# Reading mutations in an antibody against a YkuS family protein

The target, a YkuS family protein from Eubacteriales: MKRVGVEKSLQNVKTFLSNEGYDVVEFENNNSDIRNLDAVVVTGQSNNFLGMQNTTTKAPVISADGCTPEDIKNQLTNTFS

The starting antibody Fv: VH: QVQLVQSGAEVKKPGASVKVSCKASGYTLRFMNMNWMRQAPGQGLEWMGWINLKDGETTYADKFQGRVTFTLDTSISTAYMELSRLRSDDTAVYYCARQDPLLIDKSLRKWGQGTLVTVSS VL: DVVMTQSPLSLPVTLGQPASISCRSSQSLLDSYGFNYLHWYLQKPGQSPQLLIFLASRQFWGVPDRFSGSGSGTDFTLKISRVEAEDVGVYYCMQSLHSSLTFGQGTKLEIK

Computed backbone of the complex, before any changes:
Amino acid sequence: MKRVGVEKSLQNVKTFLSNEGYDVVEFENNNSDIRNLDAVVVTGQSNNFLGMQNTTTKAPVISADGCTPEDIKNQLTNTFS
Amino acid sequence: QVQLVQSGAEVKKPGASVKVSCKASGYTLRFMNMNWMRQAPGQGLEWMGWINLKDGETTYADKFQGRVTFTLDTSISTAYMELSRLRSDDTAVYYCARQDPLLIDKSLRKWGQGTLVTVSS
Amino acid sequence: DVVMTQSPLSLPVTLGQPASISCRSSQSLLDSYGFNYLHWYLQKPGQSPQLLIFLASRQFWGVPDRFSGSGSGTDFTLKISRVEAEDVGVYYCMQSLHSSLTFGQGTKLEIK
């Protein structure tokens, strides 16, 4: 099961992805531990990206700006395929 | 799941044009930039440009400006690269590769299998 | 345009030994958020390139842990801790910071 971190402000994305069978982990800002996530969904290029500099993480970062939850699911499908 | 399948090898004479297709599967393509690269025999990868699959906007590398055209047929999920006024030094394998604009990294995650274009007199 | 320069261009390596490939860009690849838009690809003989490392140091899905990337700004390194026979091919760095993408010249890795 893929673990997807979702920024706390993206509640509709969290709900949608949970219903699609992803293990969704909510995080609040860039100081959350993201090392064991398979992907991370955030709003735009905010300061939340600053915590993504961990050199051992494999997590791609998806920007949710201008996207529906289904757009983000489709991107995750492509990312994990 | 998502695959990029390119058209078959082509043999052309100098002065002709070639049109290479790159067919992608699925709905997810509307949010992609399709990039085109080429690789001459024994040489490195060279970027030719990209087309945005949402709106059809194109960017061409300076070297190919005026000779290359990227087009898109959304009804069959296929991108095209046409290179005109071919010369022998256009002999190369031509690749399409997708760039996922929702990902901040802008890497090329999926590549077509390549299309050999041979230009000989 | 951003010029990418790889070193060495030819890399014969004894099986099981480490290998290191350098990539230098003519301009910084570091954005205001601290991401380095530098990626590493391997093109195995007769195959299309495949992504190994993205954003300088992040391992792509399915890539063995013996591959690692490091560096920032203009200087980047790909390391293979123990070279295996399946690692043979040409390695490319690529930058994606702006609308144009540019590749290094490639480093051909061979088992000697």
């Amino acid at each position: 099961m893929k673990r997807v971190g979702v920024e706390k402000s993206l509640q509709n994305v969290k709900t949608f992805l949970s219903n699609e069978g992803y293990d969704v982990v909510e995080f609040e800002n860039n100081n959350s531990d993201i090392r064991n996530l398979d992907a991370v969904v955030v709003t735009g290029q905010s300061n939340n990206f600053l915590g993504m500099q961990n050199t051992t993480t494999k997590a791609p970062v998806i920007s949710a700006d201008g996207c529906t939850p289904e757009d983000i699911k489709n991107q995750l499908t492509n990312t994990f395929s | 799941q998502v695959q990029l399948v390119q058209s078959g090898a082509e043999v052309k004479k100098p002065g002709a044009s070639v049109k290479v297709s790159c067919k992608a599967s699925g709905y997810t393509l509307r949010f992609m930039n399709m990039n085109w690269m080429r690789q001459a025999p024994g040489q490195g990868l060279e970027w030719m440009g990209w087309i945005n699959l949402k709106d059809g906007e194109t960017t061409y590398a300076d070297k190919f400006q005026g000779r290359v055209t990227f087009t898109l047929d959304t009804s069959i999920s296929t991108a095209y690269m046409e290179l005109s006024r071919l010369r022998s030094d256009d002999t190369a394998v031509y690749y399409c590769a997708r760039q996922d604009p929702l990902l901040i990294d802008k890497s090329l995650r999926k590549w077509g299998q390549g299309t050999l274009v041979t230009v000989s007199s | 345009d951003v010029v990418m320069t790889q070193s060495p261009l030819s890399l014969p390596v004894t099986l099981g030994q480490p290998a290191s490939i350098s990539c230098r860009s003519s301009q910084s690849l570091l954005d205001s958020y601290g991401f380095n838009y530098l990626h590493w690809y391997l093109q195995k003989p007769g195959q299309s390139p495949q992504l190994l490392i993205f954003l300088a140091s992040r391992q792509f899905w399915g890539v063995p842990d013996r591959f690692s990337g490091s560096g920032s700004g203009t200087d980047f390194t790909l390391k293979i801790s123990r070279v295996e026979a399946e690692d043979v091919g040409v390695y490319y760095c690529m930058q994606s910071l702006h609308s144009s993408l540019t590749f290094g010249q490639g480093t051909k890795l061979e088992i000697k």

Numbering runs sequentially along each chain, and antibody residues carry a VH or VL prefix. At the start, CDR-H3 lies along target strand V61–S63 and reaches the helix bearing D71, Q75 and N78, while VL meets the region from target F49 to P60. All structures are computed, and binding effects are predicted from those models rather than measured.

Each mutant is built from the reference, the best design so far, and compared with it. Mutations carry forward only when the reference changes.

## VH R98Y

Is the interaction likely to be reinforced by VH R98Y?

Prediction: No, likely undermined. This CDR-H3 arginine rests against target N78 and hydrogen-bonds to its backbone. The mutant cannot be placed reliably, but a rigid tyrosine may be unable to reproduce that bond.

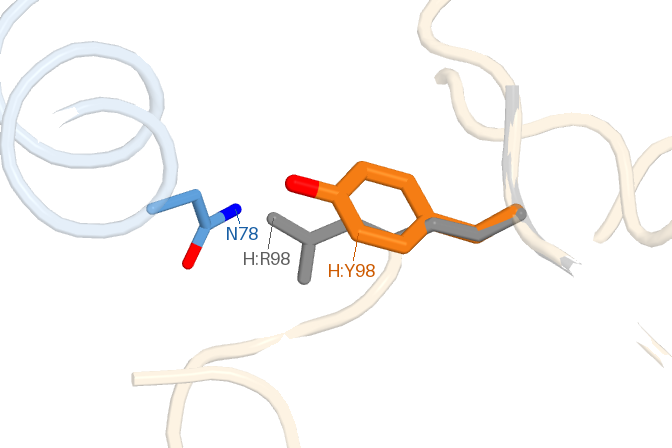
VH R98Y near target N78, overlaid on the reference pose, with the old side chain gray, the new one orange and target residues blue. Here and below, any dashes link polar atoms that lie close in one sampled model; some don't hold up in repeat predictions, and the text doesn't count them.

## VH L102D

What does VH L102D do to binding?

Prediction: Impairs it. The CDR-H3 leucine pairs backbones with target S63 and packs against C67, D71 and Q75. The new pose is uncertain, though burying a negative charge near target D71 is probably costly.

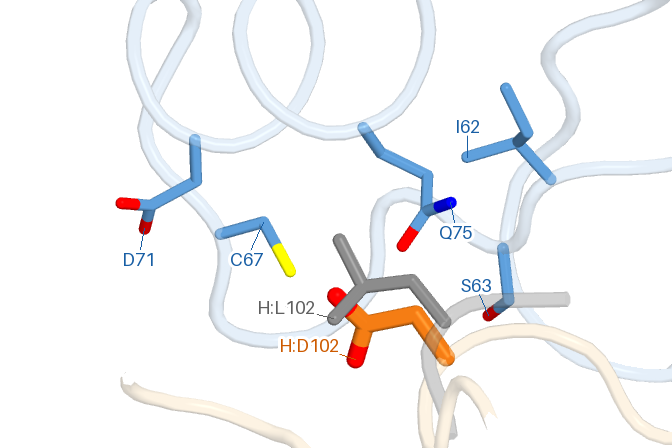
VH L102D overlaid on the reference pose, with target S63, C67, D71 and Q75.

## VL R58N

Does VL R58N enhance binding?

Prediction: No, it reduces binding. In CDR-L2, arginine lies against target T57 and hydrogen-bonds to the A59 backbone. Asparagine may be too short to do both, although its placement is unresolved.

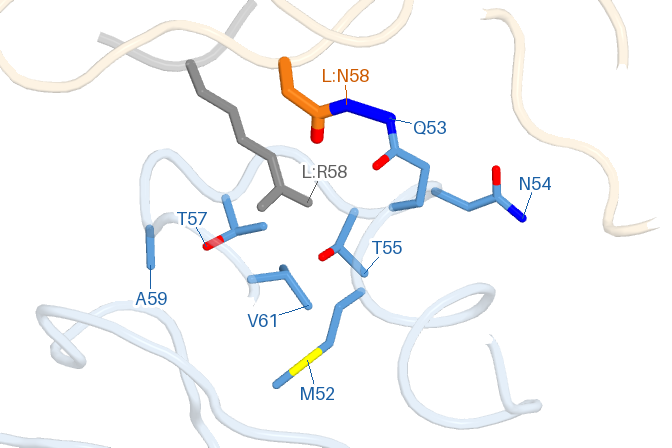
VL R58N with target T55, T57 and A59.

## VL R58Y

Would VL R58Y tighten or loosen the grip?

Prediction: Loosen it. No dependable pose emerges. Tyrosine offers bulk, so the contacts with target T57 and A59 may instead depend on arginine's flexible, charged arm.

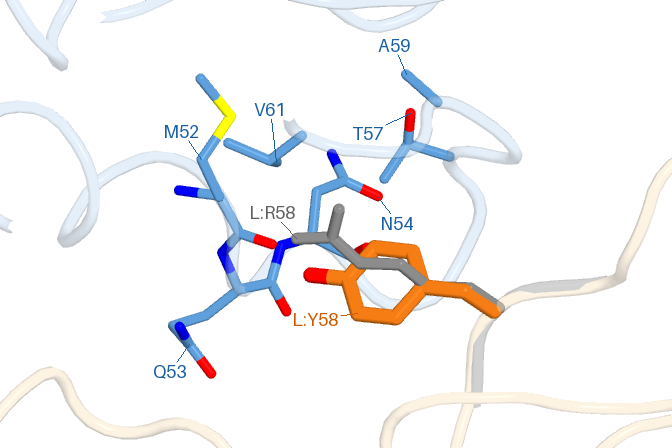
VL R58Y overlaid on the reference pose, near target T57 and A59.

## VH L103T, VL G34N and VL Q59W

Is binding stronger or weaker with VH L103T, VL G34N and VL Q59W?

Prediction: Weaker. In the reference, VH L103 in CDR-H3 packs against target I62 and Q75, VL G34 in CDR-L1 grazes target Q53, and VL Q59 in CDR-L2 meets target K58. Threonine may sacrifice nonpolar packing, but the pose is uncertain and this mutant cannot separate the three effects.

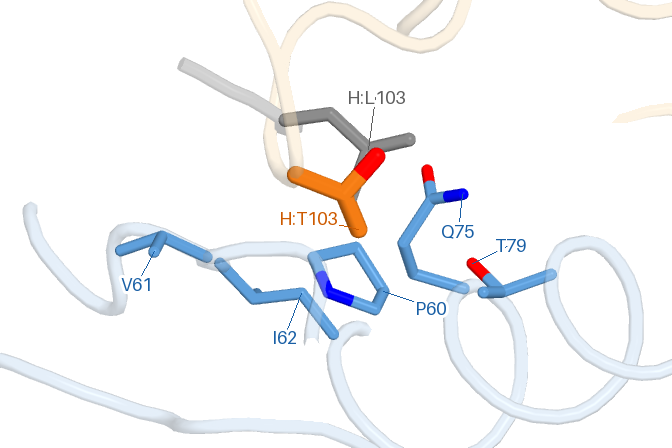
VH L103T overlaid on the reference pose, near target I62 and Q75.

## VH R30K

Does binding rise after VH R30K?

Prediction: Yes, it rises. Both residues form a salt bridge from CDR-H1 to target D71, so the contacts do not explain lysine's advantage. This mutant becomes the reference.

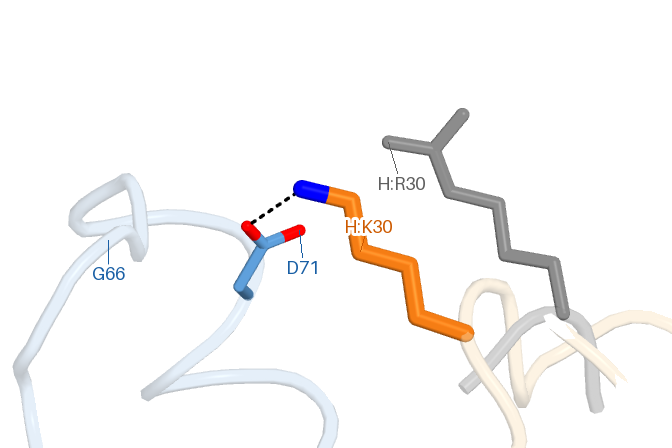
VH R30K with target G66 and D71.

## VL R58S

Is VL R58S likely to reinforce the interaction?

Prediction: No, it likely undermines it severely. The mutant's geometry is unclear, but serine probably falls short of the target A59 backbone, to which arginine donates a hydrogen bond.

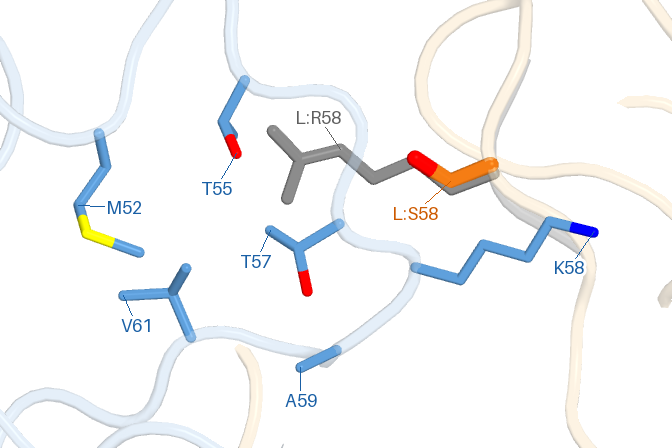
VL R58S overlaid on the reference pose, near target T57, K58 and A59.

## VH R109Y

How does VH R109Y affect binding?

Prediction: Impairs it greatly. This CDR-H3 arginine only brushes target P60 and T79, and the mutant has no trustworthy pose. Such light contacts do not account for so large a loss.

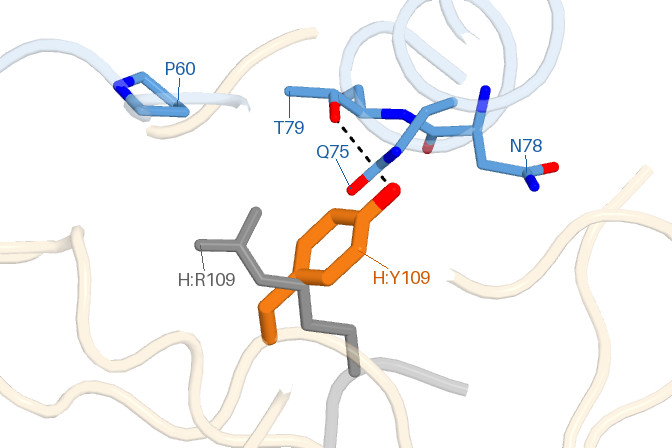
VH R109Y with target P60, Q75, N78 and T79.

## VL Q59W

Does VL Q59W on its own enhance binding?

Prediction: No, it sharply reduces binding. Glutamine sits against target K58. Tryptophan cannot be positioned with confidence, but it may crowd that lysine, and it lacks a side-chain oxygen to accept a hydrogen bond.

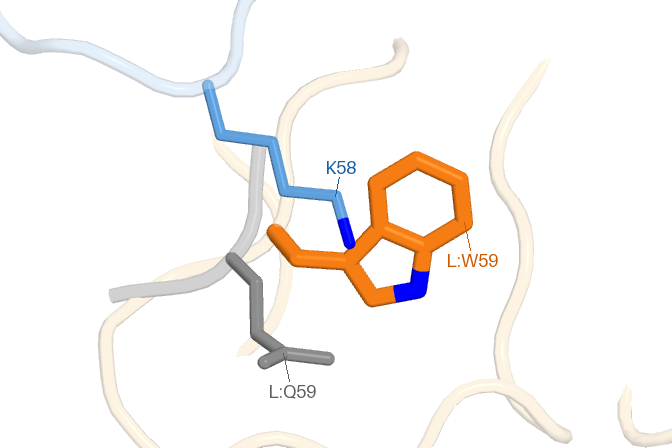
VL Q59W with target K58.

## VH L102Q

Would VH L102Q tighten or loosen the grip?

Prediction: Loosen it considerably. Leucine now nestles among target I62, C67, D71, I72 and Q75. A polar amide plausibly suits this partly hydrophobic patch poorly, though the mutant's contacts remain unresolved.

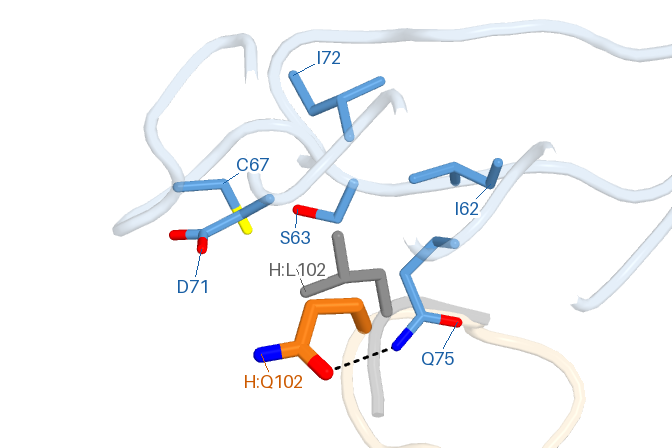
VH L102Q with target I62, C67, D71, I72 and Q75.

## VH D100E

Which word fits binding after VH D100E: stronger or weaker?

Prediction: Much stronger. This CDR-H3 position keeps its hydrogen bond to target Q75 but stops packing against it, while VL R58 gains contact with target K58. The extra methylene may let the interface settle differently while preserving the bond. The reference now carries VH R30K and VH D100E.

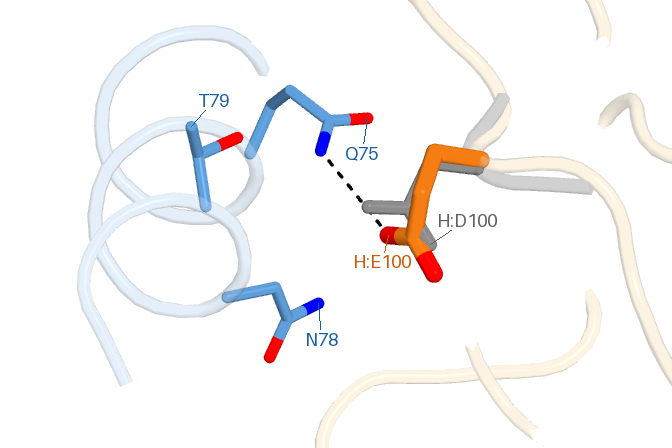
VH D100E with target Q75, N78 and T79.

## VL F35Y

Does binding rise with VL F35Y?

Prediction: No, it falls. The CDR-L1 phenylalanine touches target N47, L50, G51 and V61. Tyrosine adds a hydrogen bond to the target N47 backbone but loses L50 and V61, suggesting that the bond does not repay the lost hydrophobic packing.

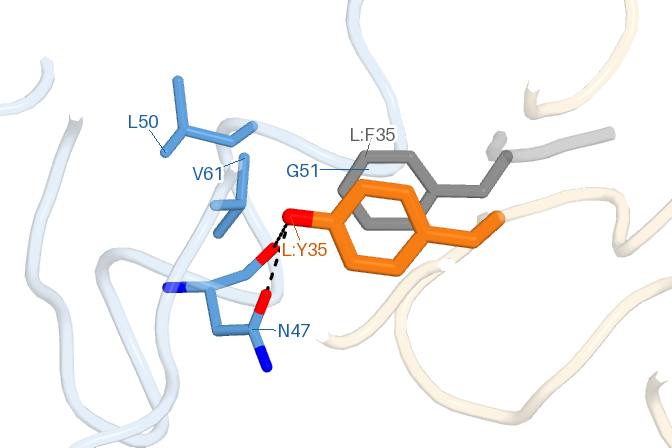
VL F35Y with target N47, L50, G51 and V61.

## VH T28S, VH M34I and VH E100D

Are VH T28S, VH M34I and VH E100D together likely to reinforce the interaction?

Prediction: No, they likely undermine it. In CDR-H1, VH S28 gains a glancing contact with target N78, while VH position 34 has no lasting contact before or after. VH D100 keeps the bond to target Q75 and packs against it again.

Elsewhere, VH Y27 and VH F31 gain packing on target T77 and D71, respectively. VH L102 loses its contact with target D71 and its backbone hydrogen bond to Q75. Undoing VH D100E may contribute, but the effects are mixed together.

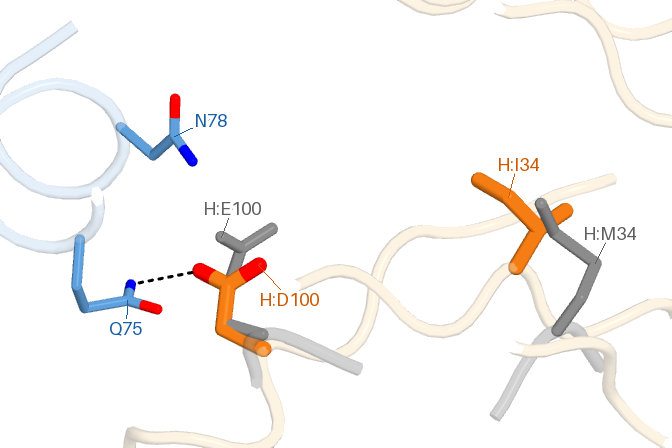
VH E100D and VH M34I with target Q75 and N78.

## VL F35L

What does VL F35L mean for binding?

Prediction: Impairs it greatly. Leucine trades the ring's contacts with target N47, L50, G51 and V61 for Q53. VH I104 picks up target F49, VL Y33 meets target L50, and the VL G34 backbone bonds to target Q53. These gains apparently cannot replace a broad aromatic face.

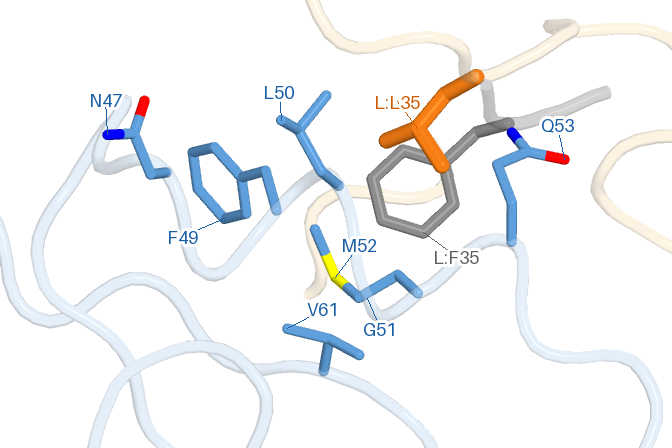
VL F35L with target N47, L50, G51, Q53 and V61.

## VH L102Q with VH E100 present

Does VH L102Q enhance binding now that the reference has VH E100?

Prediction: No, it reduces binding. Glutamine retains the backbone pairing with target S63 and packing on C67 and Q75. It loses target I62, D71 and I72, along with the backbone bond to Q75. Losing both isoleucines supports the inference that this position needs a nonpolar side chain.

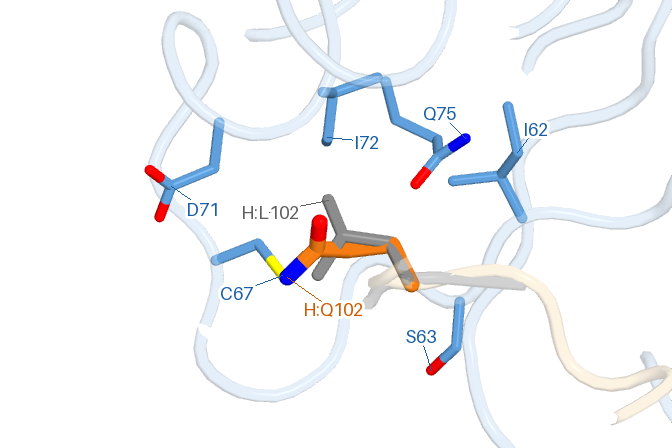
VH L102Q with target I62, S63, C67, D71, I72 and Q75.

## VL F35S

Would VL F35S tighten or loosen the grip?

Prediction: Loosen it substantially. The model gives no firm pose, but a small, polar serine is unlikely to cover target L50 and V61 as phenylalanine does.

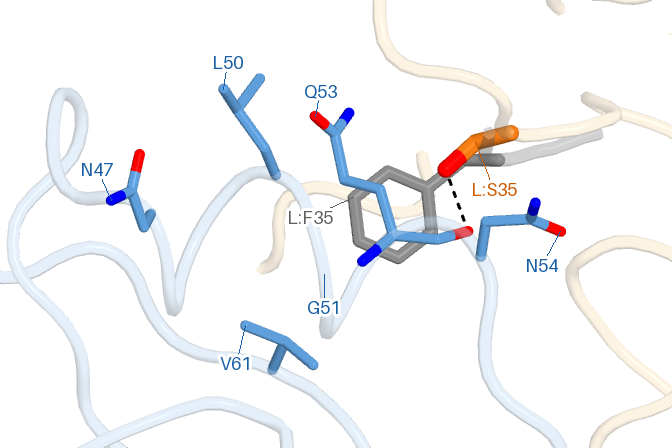
VL F35S with target N47, L50, G51 and V61.

## VH L102T, VL Y33G and VL F54I

Do VH L102T, VL Y33G and VL F54I make binding stronger or weaker?

Prediction: Far weaker. Three packing residues shrink: VH L102 beside target I62 and I72, VL Y33 of CDR-L1 beside target N47 and N48, and framework VL F54 beside target P60. Lost surface coverage is a plausible cause, but the pose is unreliable and no single mutation can be blamed.

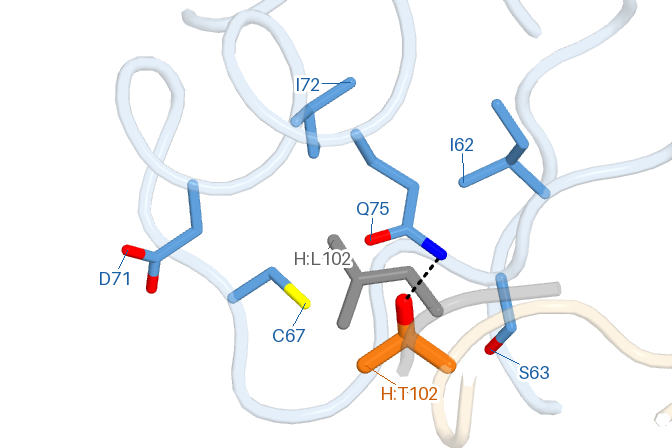
VH L102T with target I62, C67, I72 and Q75.

## VH T28S, VH E100D and VH P101I

Does binding rise after VH T28S, VH E100D and VH P101I?

Prediction: Yes, it rises. VH S28 packs against target N74, where threonine had no stable contact. VH D100 keeps the bond to target Q75 and regains packing there. In CDR-H3, VH P101 skims target Q75, whereas isoleucine makes no persistent contact.

VH Y27 gains target T77, and VH F31 gains target C67 and D71. Meanwhile VL F54 loses target P60, and VH L102 loses target D71 and its backbone bond to Q75.

The same VH T28S and VH E100D fare worse when combined with VH M34I. Replacing proline may relax the loop, or keeping VH M34 may matter; no mutant isolates either effect. All three mutations enter the reference.

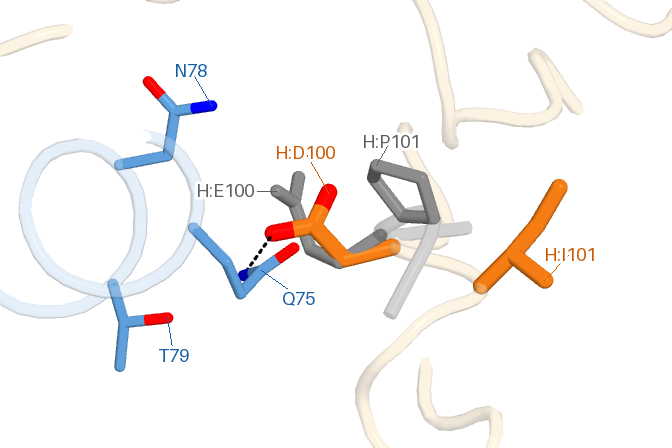
VH E100D and VH P101I with target Q75, N78 and T79.

## What this target wants

The best design overall: VH: QVQLVQSGAEVKKPGASVKVSCKASGYSLKFMNMNWMRQAPGQGLEWMGWINLKDGETTYADKFQGRVTFTLDTSISTAYMELSRLRSDDTAVYYCARQDILLIDKSLRKWGQGTLVTVSS VL: DVVMTQSPLSLPVTLGQPASISCRSSQSLLDSYGFNYLHWYLQKPGQSPQLLIFLASRQFWGVPDRFSGSGSGTDFTLKISRVEAEDVGVYYCMQSLHSSLTFGQGTKLEIK

It differs from the start by VH T28S, VH R30K and VH P101I. Its predicted binding is far better, and its interface is modelled with confidence.

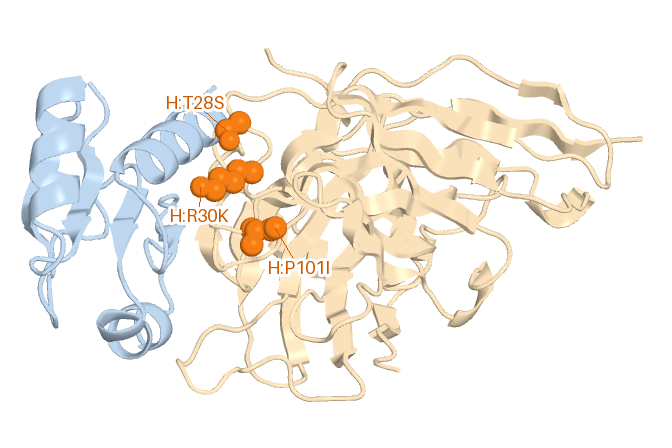
The final complex, with the target pale blue, the antibody pale orange and side chains that differ from the start as orange spheres.

The predictions favor a CDR-H3 that pairs backbones with target V61 and S63 through VH I104 and VH L102, with nonpolar leucine at VH position 102. An acidic residue at VH position 100 bonds to target Q75. Glutamate wins as a single change, although the best combination uses aspartate. Lysine is preferred to arginine at VH position 30, opposite target D71.

On the VL side, they favor the unsubstituted aromatic ring of VL F35 against target L50 and G51. They also favor the long, charged VL R58, which bonds to the target backbone (at L50 in the final model), and the polar VL Q59 beside target K58.

They disfavor polar replacements for VH L102, shrinking or hydroxylating VL F35, shortening VL R58, and tryptophan in place of VL Q59. Tyrosine is a poor predicted substitute for VL R58, VH R98 and even the lightly engaged VH R109.